A histidine near the end of a helix is the most distinctive residue of this site on a bacterial acyl carrier protein, the target of a 92-residue minibinder. The same helix also presents leucines, an asparagine and a glutamate. Structures and outcomes alike are computed rather than measured, with each effect found by comparing predicted interfaces.

Target sequence: MDEPLFAAIRRIAADVFGVPVDQITPASSHDSIENWDSIHHLNLVLSLEHAFSVQFEPEQIQQMLSIDLVVRQVREAMARRDAGTSR

Starting binder: PSIEEIKDEMKDFLDFLKEEAGEYFAESLLDSLKESLDEISDEDFEENKDELMEAFEFFAGSVGYRMGSLEGAEDSYKDIREFAFQIDRLRR

Co-folded model of the target and the binder:
């Protein structure tokens, strides 16, 4: 797990969910964050896309089930973005 | 209308959403978009005004539809996404 990337995503998620950043851990999920519903999920996705200048595929959005999975999807989207610019 | 007036209208709409649609859009996202609008240079804004205004108008229209019915939710998220994309590509 990339600590700088995790730290950035943690702050964004805390802002979106309206919780203290300390409450966000890699294992945080719908079960541990009460208001992680579909609306907050979409807002998290939008916030991440804007912050990292990426666009997620629908399958990636559906796989964001916990913060560690969110980090993975962001990393994959950034890699895809960078691979596209090499052409 | 001046660039400042157009930006102010966009920011006023984002503030309106914070007040009236806070259940649908994260305050931190809306605030971030307002700050990013101010980061666009006047030159870039003027050169790309048509695209940015079109994205804003689609967004504002679909949000208005969303607040009047549940059926507009997907369109409003697609349109804010496009509006955010136009801002992001211009602010550097």
């Amino acid at each position: 797990m990339d600590e700088p990337l995790f730290a950035a995503i943690r702050r964004i998620a805390a802002d979106v969910f309206g919780v203290p950043v300390d409450q966000i851990t890699p294992a945080s999920s719908h079960d541990s964050i009460e208001n992680w519903d579909s609306i907050h999920h979409l807002n998290l996705v939008l916030s991440l896309e804007h912050a990292f200048s990426v666009q997620f595929e629908p399958e990636q959005i559906q796989q964001m089930l916990s913060i560690d999975l969110v980090v993975r999807q962001v990393r994959e989207a950034m890699a895809r973005r960078d691979a596209g610019t090499s052409r | 209308p001046s660039i400042e007036e157009i930006k102010d209208e966009m920011k006023d709409f984002l503030d309106f959403l914070k007040e009236e649609a806070g259940e649908y859009f994260a305050e931190s996202l809306l605030d971030s978009l307002k700050e990013s609008l101010d980061e666009i240079s006047d030159e870039d804004f003027e050169e790309n005004k048509d695209e940015l205004m079109e994205a804003f108008e689609f967004f504002a229209g679909s949000v208005g539809y969303r607040m009047g019915s549940l059926e507009g939710a997907e369109d409003s998220y697609k349109d804010i996404r496009e509006f955010a994309f136009q801002i992001d590509r211009l602010r550097r």

At the start, binder L29, Y77, I80 and R81 surround target L46, while binder L33 and S36 meet target H50. All mutations are in the binder, and each mutant is compared with the parent, the best design so far.

What do E23Q and I80T do? The mutant is predicted to bind worse. I80, in helix 4, rests against target L46, while loop residue E23 only grazes target I39. The mutant cannot be placed reliably, perhaps because the smaller, polar threonine covers a leucine poorly.

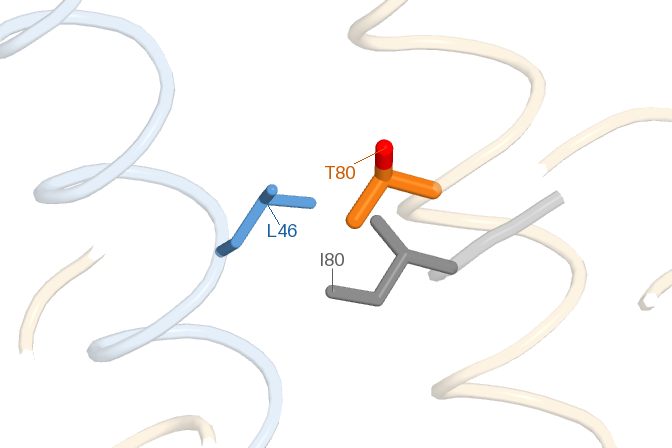
I80T beside target L46, with the old side chain gray, the new one orange and the target blue. Here and below, any dashes link polar atoms that lie close in one sampled model; the discussion ignores those that don't recur across predictions.

How do A26S, A84M and F85H fare? They bring a large predicted gain and become the parent. In helix 4, A84 hardly reaches target H50, whereas methionine lies across target L46, E49 and H50. H85 hydrogen-bonds to target E49 and leans on Q55, which phenylalanine only brushed. Loop residue S26 keeps the backbone bond to target N43 but loses alanine's packing. Elsewhere, binder S28 bonds to target D15, binder L29 and L70 reach target H50 and I39 respectively, and binder S36 loses its bond to H50. Filling space and adding a polar partner plausibly help, but no mutation is isolated.

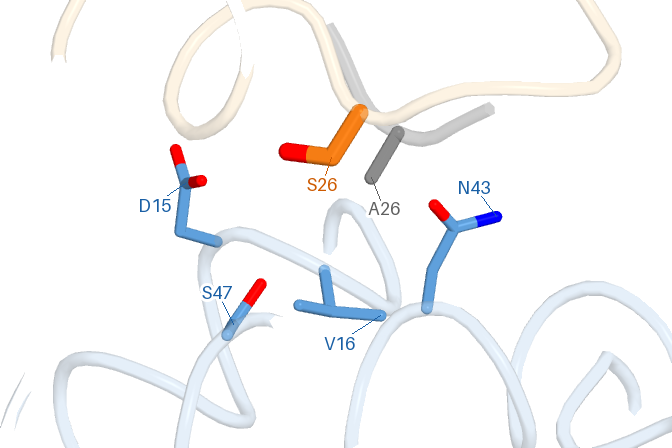
A26S with target D15, V16, N43 and S47.

What follows from S28E, D44E and M84L? A large loss is predicted, with no dependable pose. Glutamate at 28, in helix 2, replaces a hydrogen bond to target D15 with possible charge repulsion. Branched leucine may lack methionine's reach across target L46, E49 and H50. D44 has no steady contact to lose.

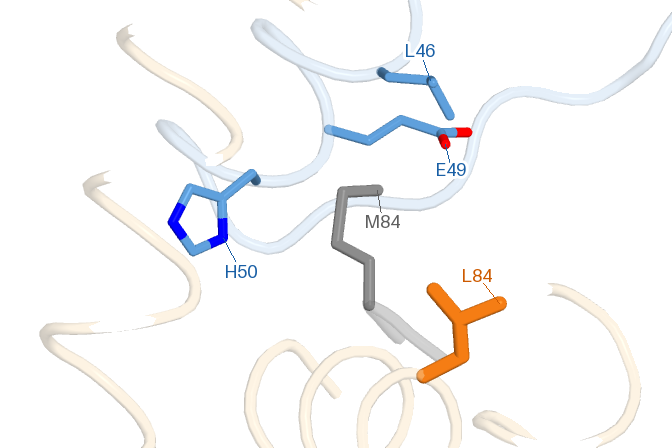
M84L with target L46, E49 and H50.

What about L29Q and L33Y in helix 2? This pair is predicted to bind far worse. Both leucines touch target H50, and L29 also covers target L46. The mutant's placement is uncertain, but glutamine's polarity and tyrosine's bulk could each disturb that snug contact.

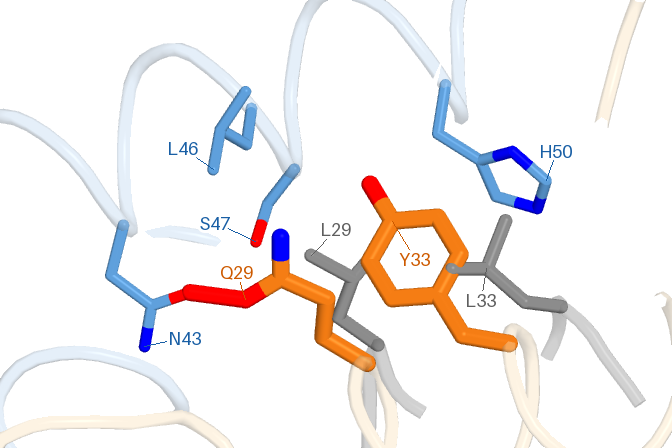
L29Q and L33Y with target N43, L46, S47 and H50.

What happens with F25Y and D88S? The predicted loss is large. Loop position 25 skims target N43 with either ring. In helix 4, S88 keeps aspartate's hydrogen bond to target H50 but not its packing. Binder M84 loses touch with target E49, while binder S36 regains its bond to H50. These modest shifts do not fully explain the drop.

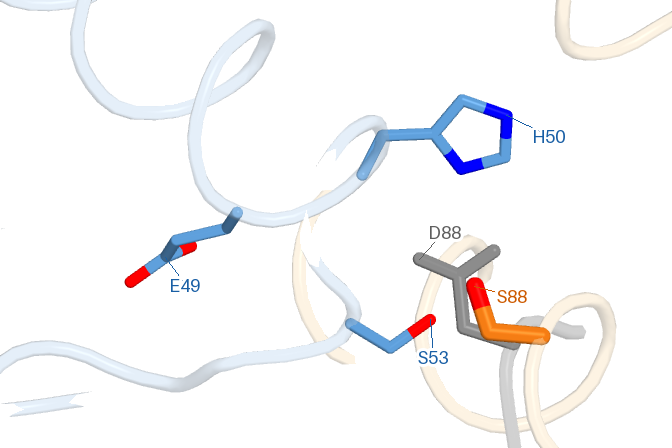
D88S with target E49, H50 and S53.

How does the binder respond to S26L and Y77N? It is predicted to bind much worse and has no settled position. Y77, in helix 4, spans target I39, L42 and L46 and hydrogen-bonds to N43; asparagine is probably too short to cover that patch. Leucine at 26 might also crowd the backbone bond to target N43.

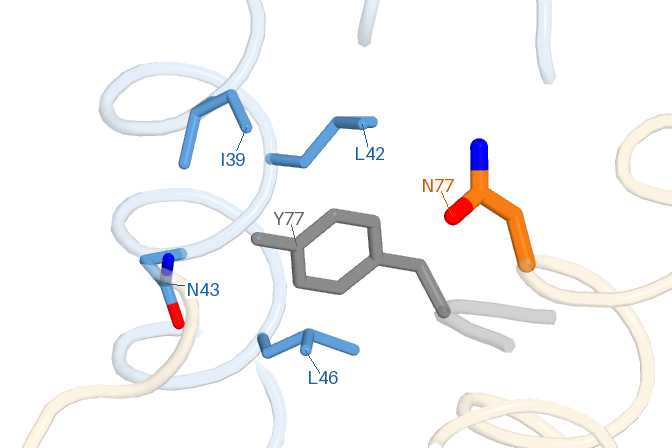
Y77N with target I39, L42, N43 and L46.

What comes of I80R and R81N? A large predicted loss results, leaving the pose unresolved. Parent R81 lies along target L46 and E49, forms a salt bridge with E49 and bonds to the backbone of target F56. Asparagine has neither that length nor that charge, and arginine at 80 would put a charge beside hydrophobic L46.

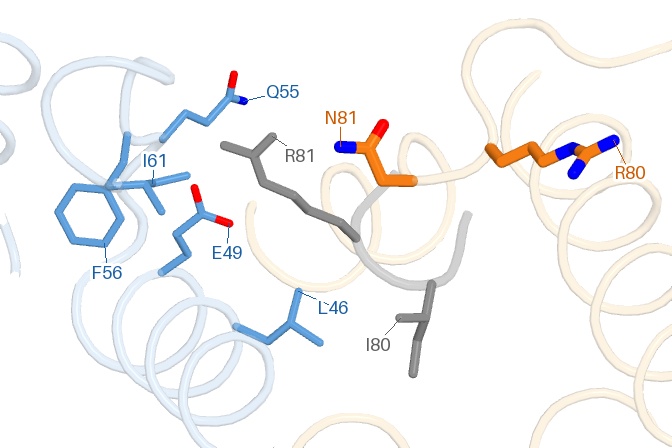
I80R and R81N with target L46, E49, Q55, F56 and I61.

Where do L70F, E74D and M84L lead? They are predicted to bind far worse, with no trustworthy arrangement. In the loop before helix 4, L70 touches target I39 and E74 grazes target L42. M84L again replaces the methionine spanning target L46, E49 and H50, which makes it a suspect, though it is never tested alone.

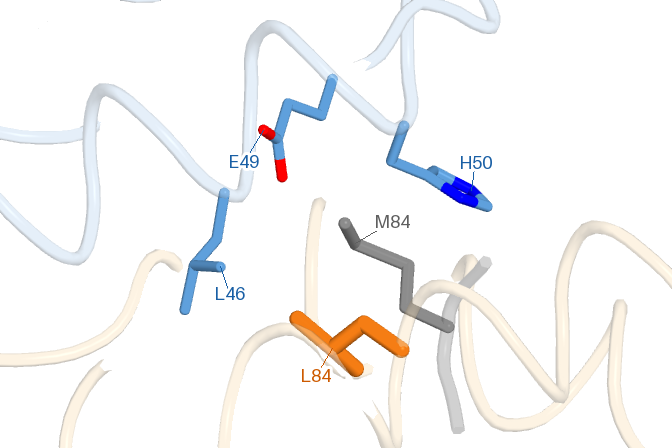
M84L beside target L46, E49 and H50.

What is the effect of E9Q, S28E and H85K? The prediction is a large loss, and the docking is uncertain. E9 makes no steady contact. Lysine could in principle pair with target E49, but may not reproduce the fit of H85's ring against target Q55. S28E again puts an acid near target D15.

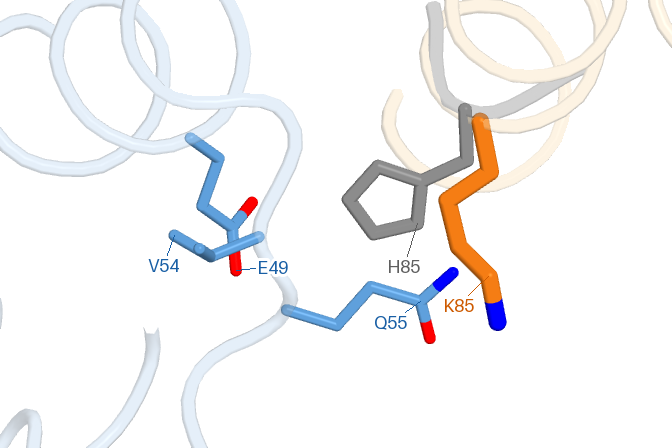
H85K with target E49, V54 and Q55.

How do F25M, Y77L and R81L perform? The mutant is predicted to bind much worse and finds no clear pose. F25 has little contact to lose. Leucines could suit target L42 and L46, but cannot supply Y77's hydrogen bond to target N43 or R81's bonds to target E49 and F56.

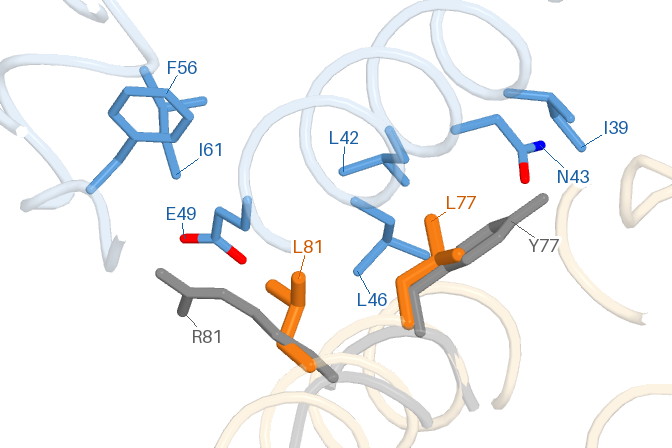
Y77L and R81L with target I39, L42, N43, L46, E49, F56 and I61.

What do I80L and R92T change? This mutant is predicted to bind better and becomes the parent. L80 meets target L46 just as isoleucine did, and terminal position 92 makes no steady contact either way. The contacts leave the gain unexplained, although leucine generally suits a helix better.

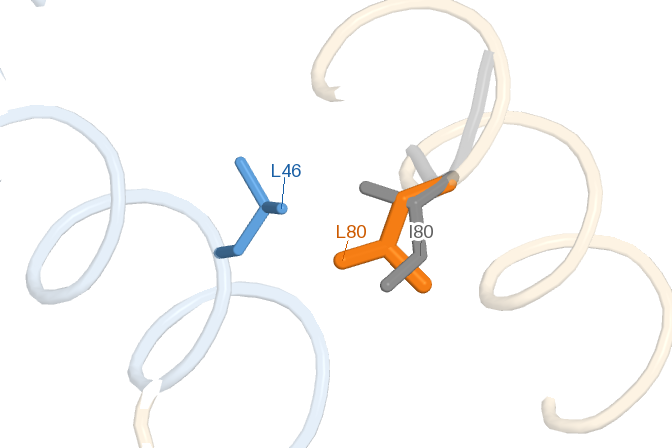
I80L with target L46.

What about L70Y and L80D? Together they give a large predicted loss and no reliable complex. The parent's L70 and L80 touch target I39 and L46 respectively. Tyrosine adds bulk and a hydroxyl, while aspartate would be costly to bury against a leucine.

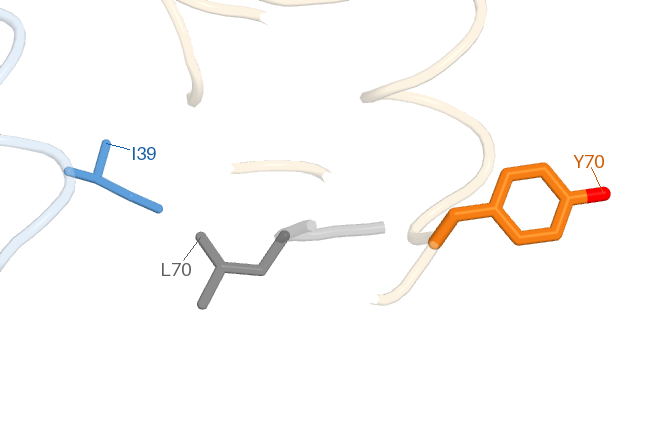
L70Y with target I39.

How do Y77P and D88V turn out? They are predicted to bind far worse, with the placement in doubt. Proline removes the ring lying over target L42 and L46, along with its bond to N43, and may distort helix 4. Valine cannot replace D88's hydrogen bond to target H50.

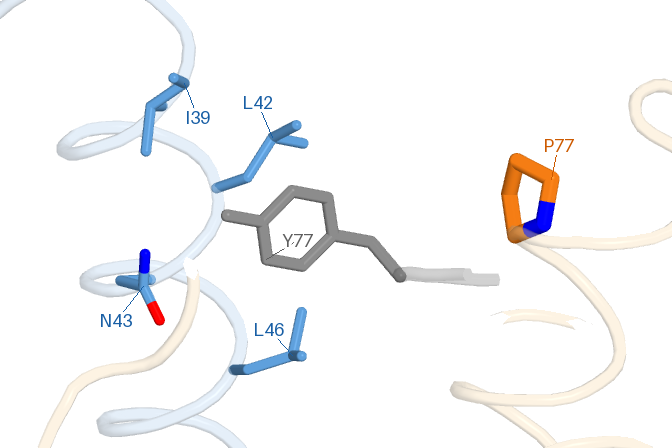
Y77P with target I39, L42, N43 and L46.

What results from L80T, R81N and M84K? The predicted loss is large, and no pose stands out. All three parent residues touch target L46, so polar replacements probably strip its hydrophobic cover. R81's salt bridge to target E49 is given up too.

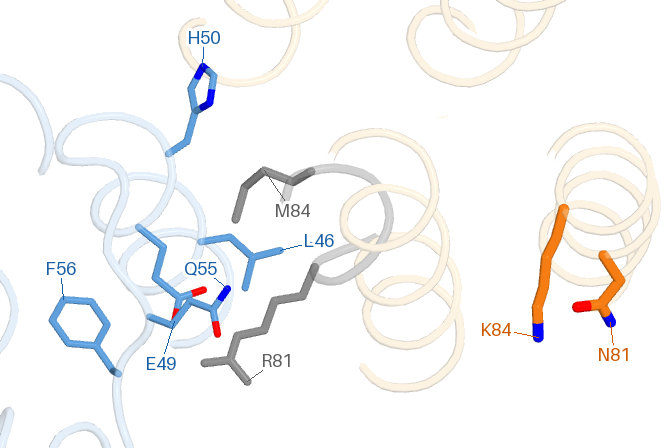
R81N and M84K with target L46, E49, H50, Q55 and F56.

What do L29F and M84I do? The mutant is predicted to bind much worse and cannot be positioned with confidence. L29 and M84 both contact target L46 and H50, from different helices. The replacements are still hydrophobic, which suggests that shape matters here as well.

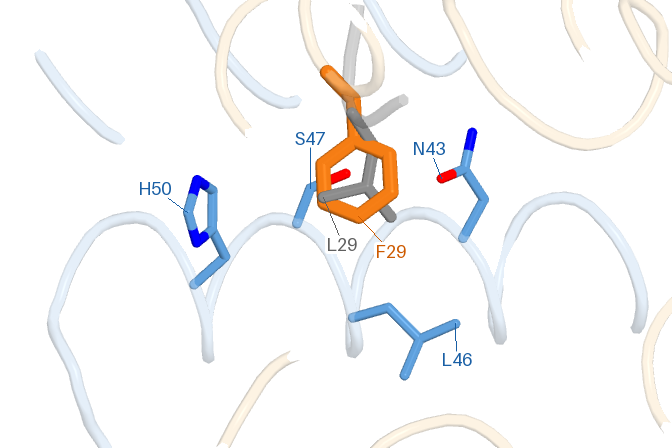
L29F with target N43, L46, S47 and H50.

How do S26T, R81M and M84K compare with the parent? A large predicted loss leaves no convincing pose. Methionine cannot make R81's bonds to target E49 and F56, and a lysine at 84 evidently does not compensate. Threonine adds a branch where S26 sits against target N43.

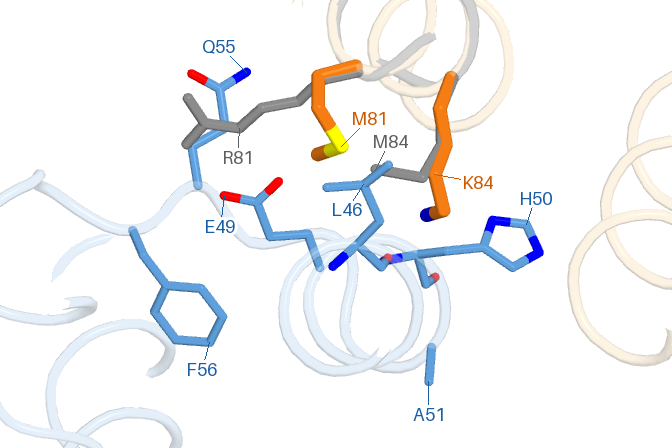
R81M and M84K with target L46, E49, H50, A51, Q55 and F56.

What happens with S36T and E74K? A predicted gain makes this the new parent. In helix 2, S36 only brushes target H50, whereas threonine, with its extra methyl, sits against it. K74 grazes target S38 as well as L42, and binder R91 gains a hydrogen bond to target S53. Closer packing or a positive charge near this acidic target could each contribute.

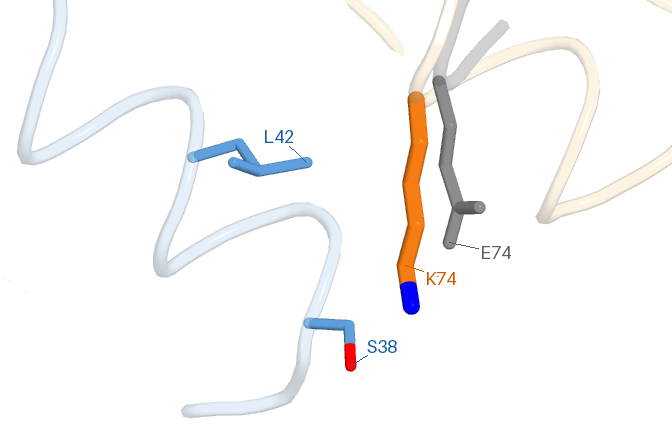
E74K with target S38 and L42.

What follows from the binder mutations F56Y and M67E? The mutant is predicted to bind better and is carried forward. Neither position, in helix 3 and the following loop, steadily touches the target before or after. Binder R91 gains a bond to target H50, while binder L70 and Y77 leave target I39 and Y77 loses its bond to N43. The contacts do not explain the gain; an indirect shift is possible.

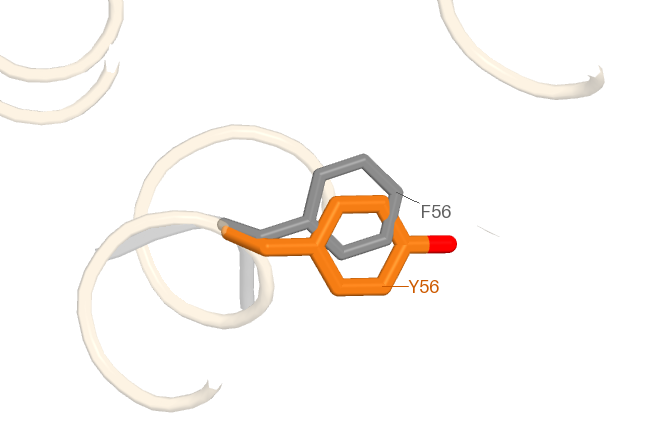
Binder F56Y, with no target residue close enough to draw.

This mutant is the best design overall, predicted to bind far better than the start and with a confidently modelled interface. It carries A26S, S36T, F56Y, M67E, E74K, I80L, A84M, H85 from F85H, and R92T.

Final binder: PSIEEIKDEMKDFLDFLKEEAGEYFSESLLDSLKETLDEISDEDFEENKDELMEAYEFFAGSVGYREGSLEGAKDSYKDLREFMHQIDRLRT

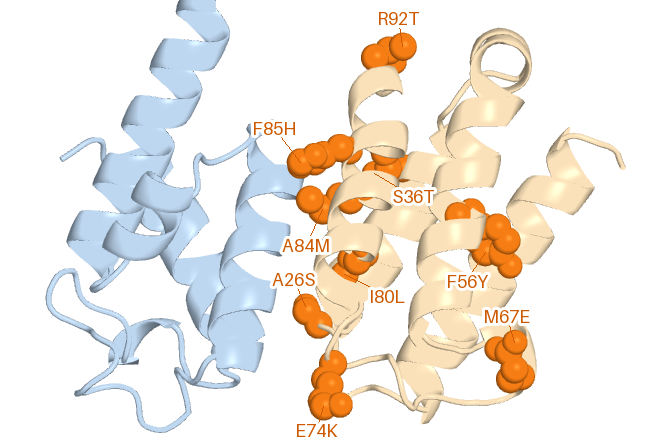
The final complex, with the target pale blue, the binder pale orange and side chains that differ from the start as orange spheres.

The predictions favor close-fitting hydrophobic cover for target L46 and H50: binder leucines at 29, 33 and 80, methionine at 84 and threonine at 36. Binder Y24 covers target I39, and binder Y77 covers target L42. Polar partners surround this core. Binder R81 and H85 engage target E49; binder S32, D88 and R91 bond to target H50; binder S28 meets target D15; and the binder backbone at 24 and 26 holds target N43.

Because mutations always come in groups, the warnings are inferences. The predictions disfavor polar side chains at binder 29 and 80, an acid at 28 facing target D15, and giving up the aromatic ring at 77 or the arginine at 81. Even hydrophobic substitutes for L29 or M84 appear only in mutants predicted to bind far worse, so this target seems to want the matching shape as well as the matching chemistry.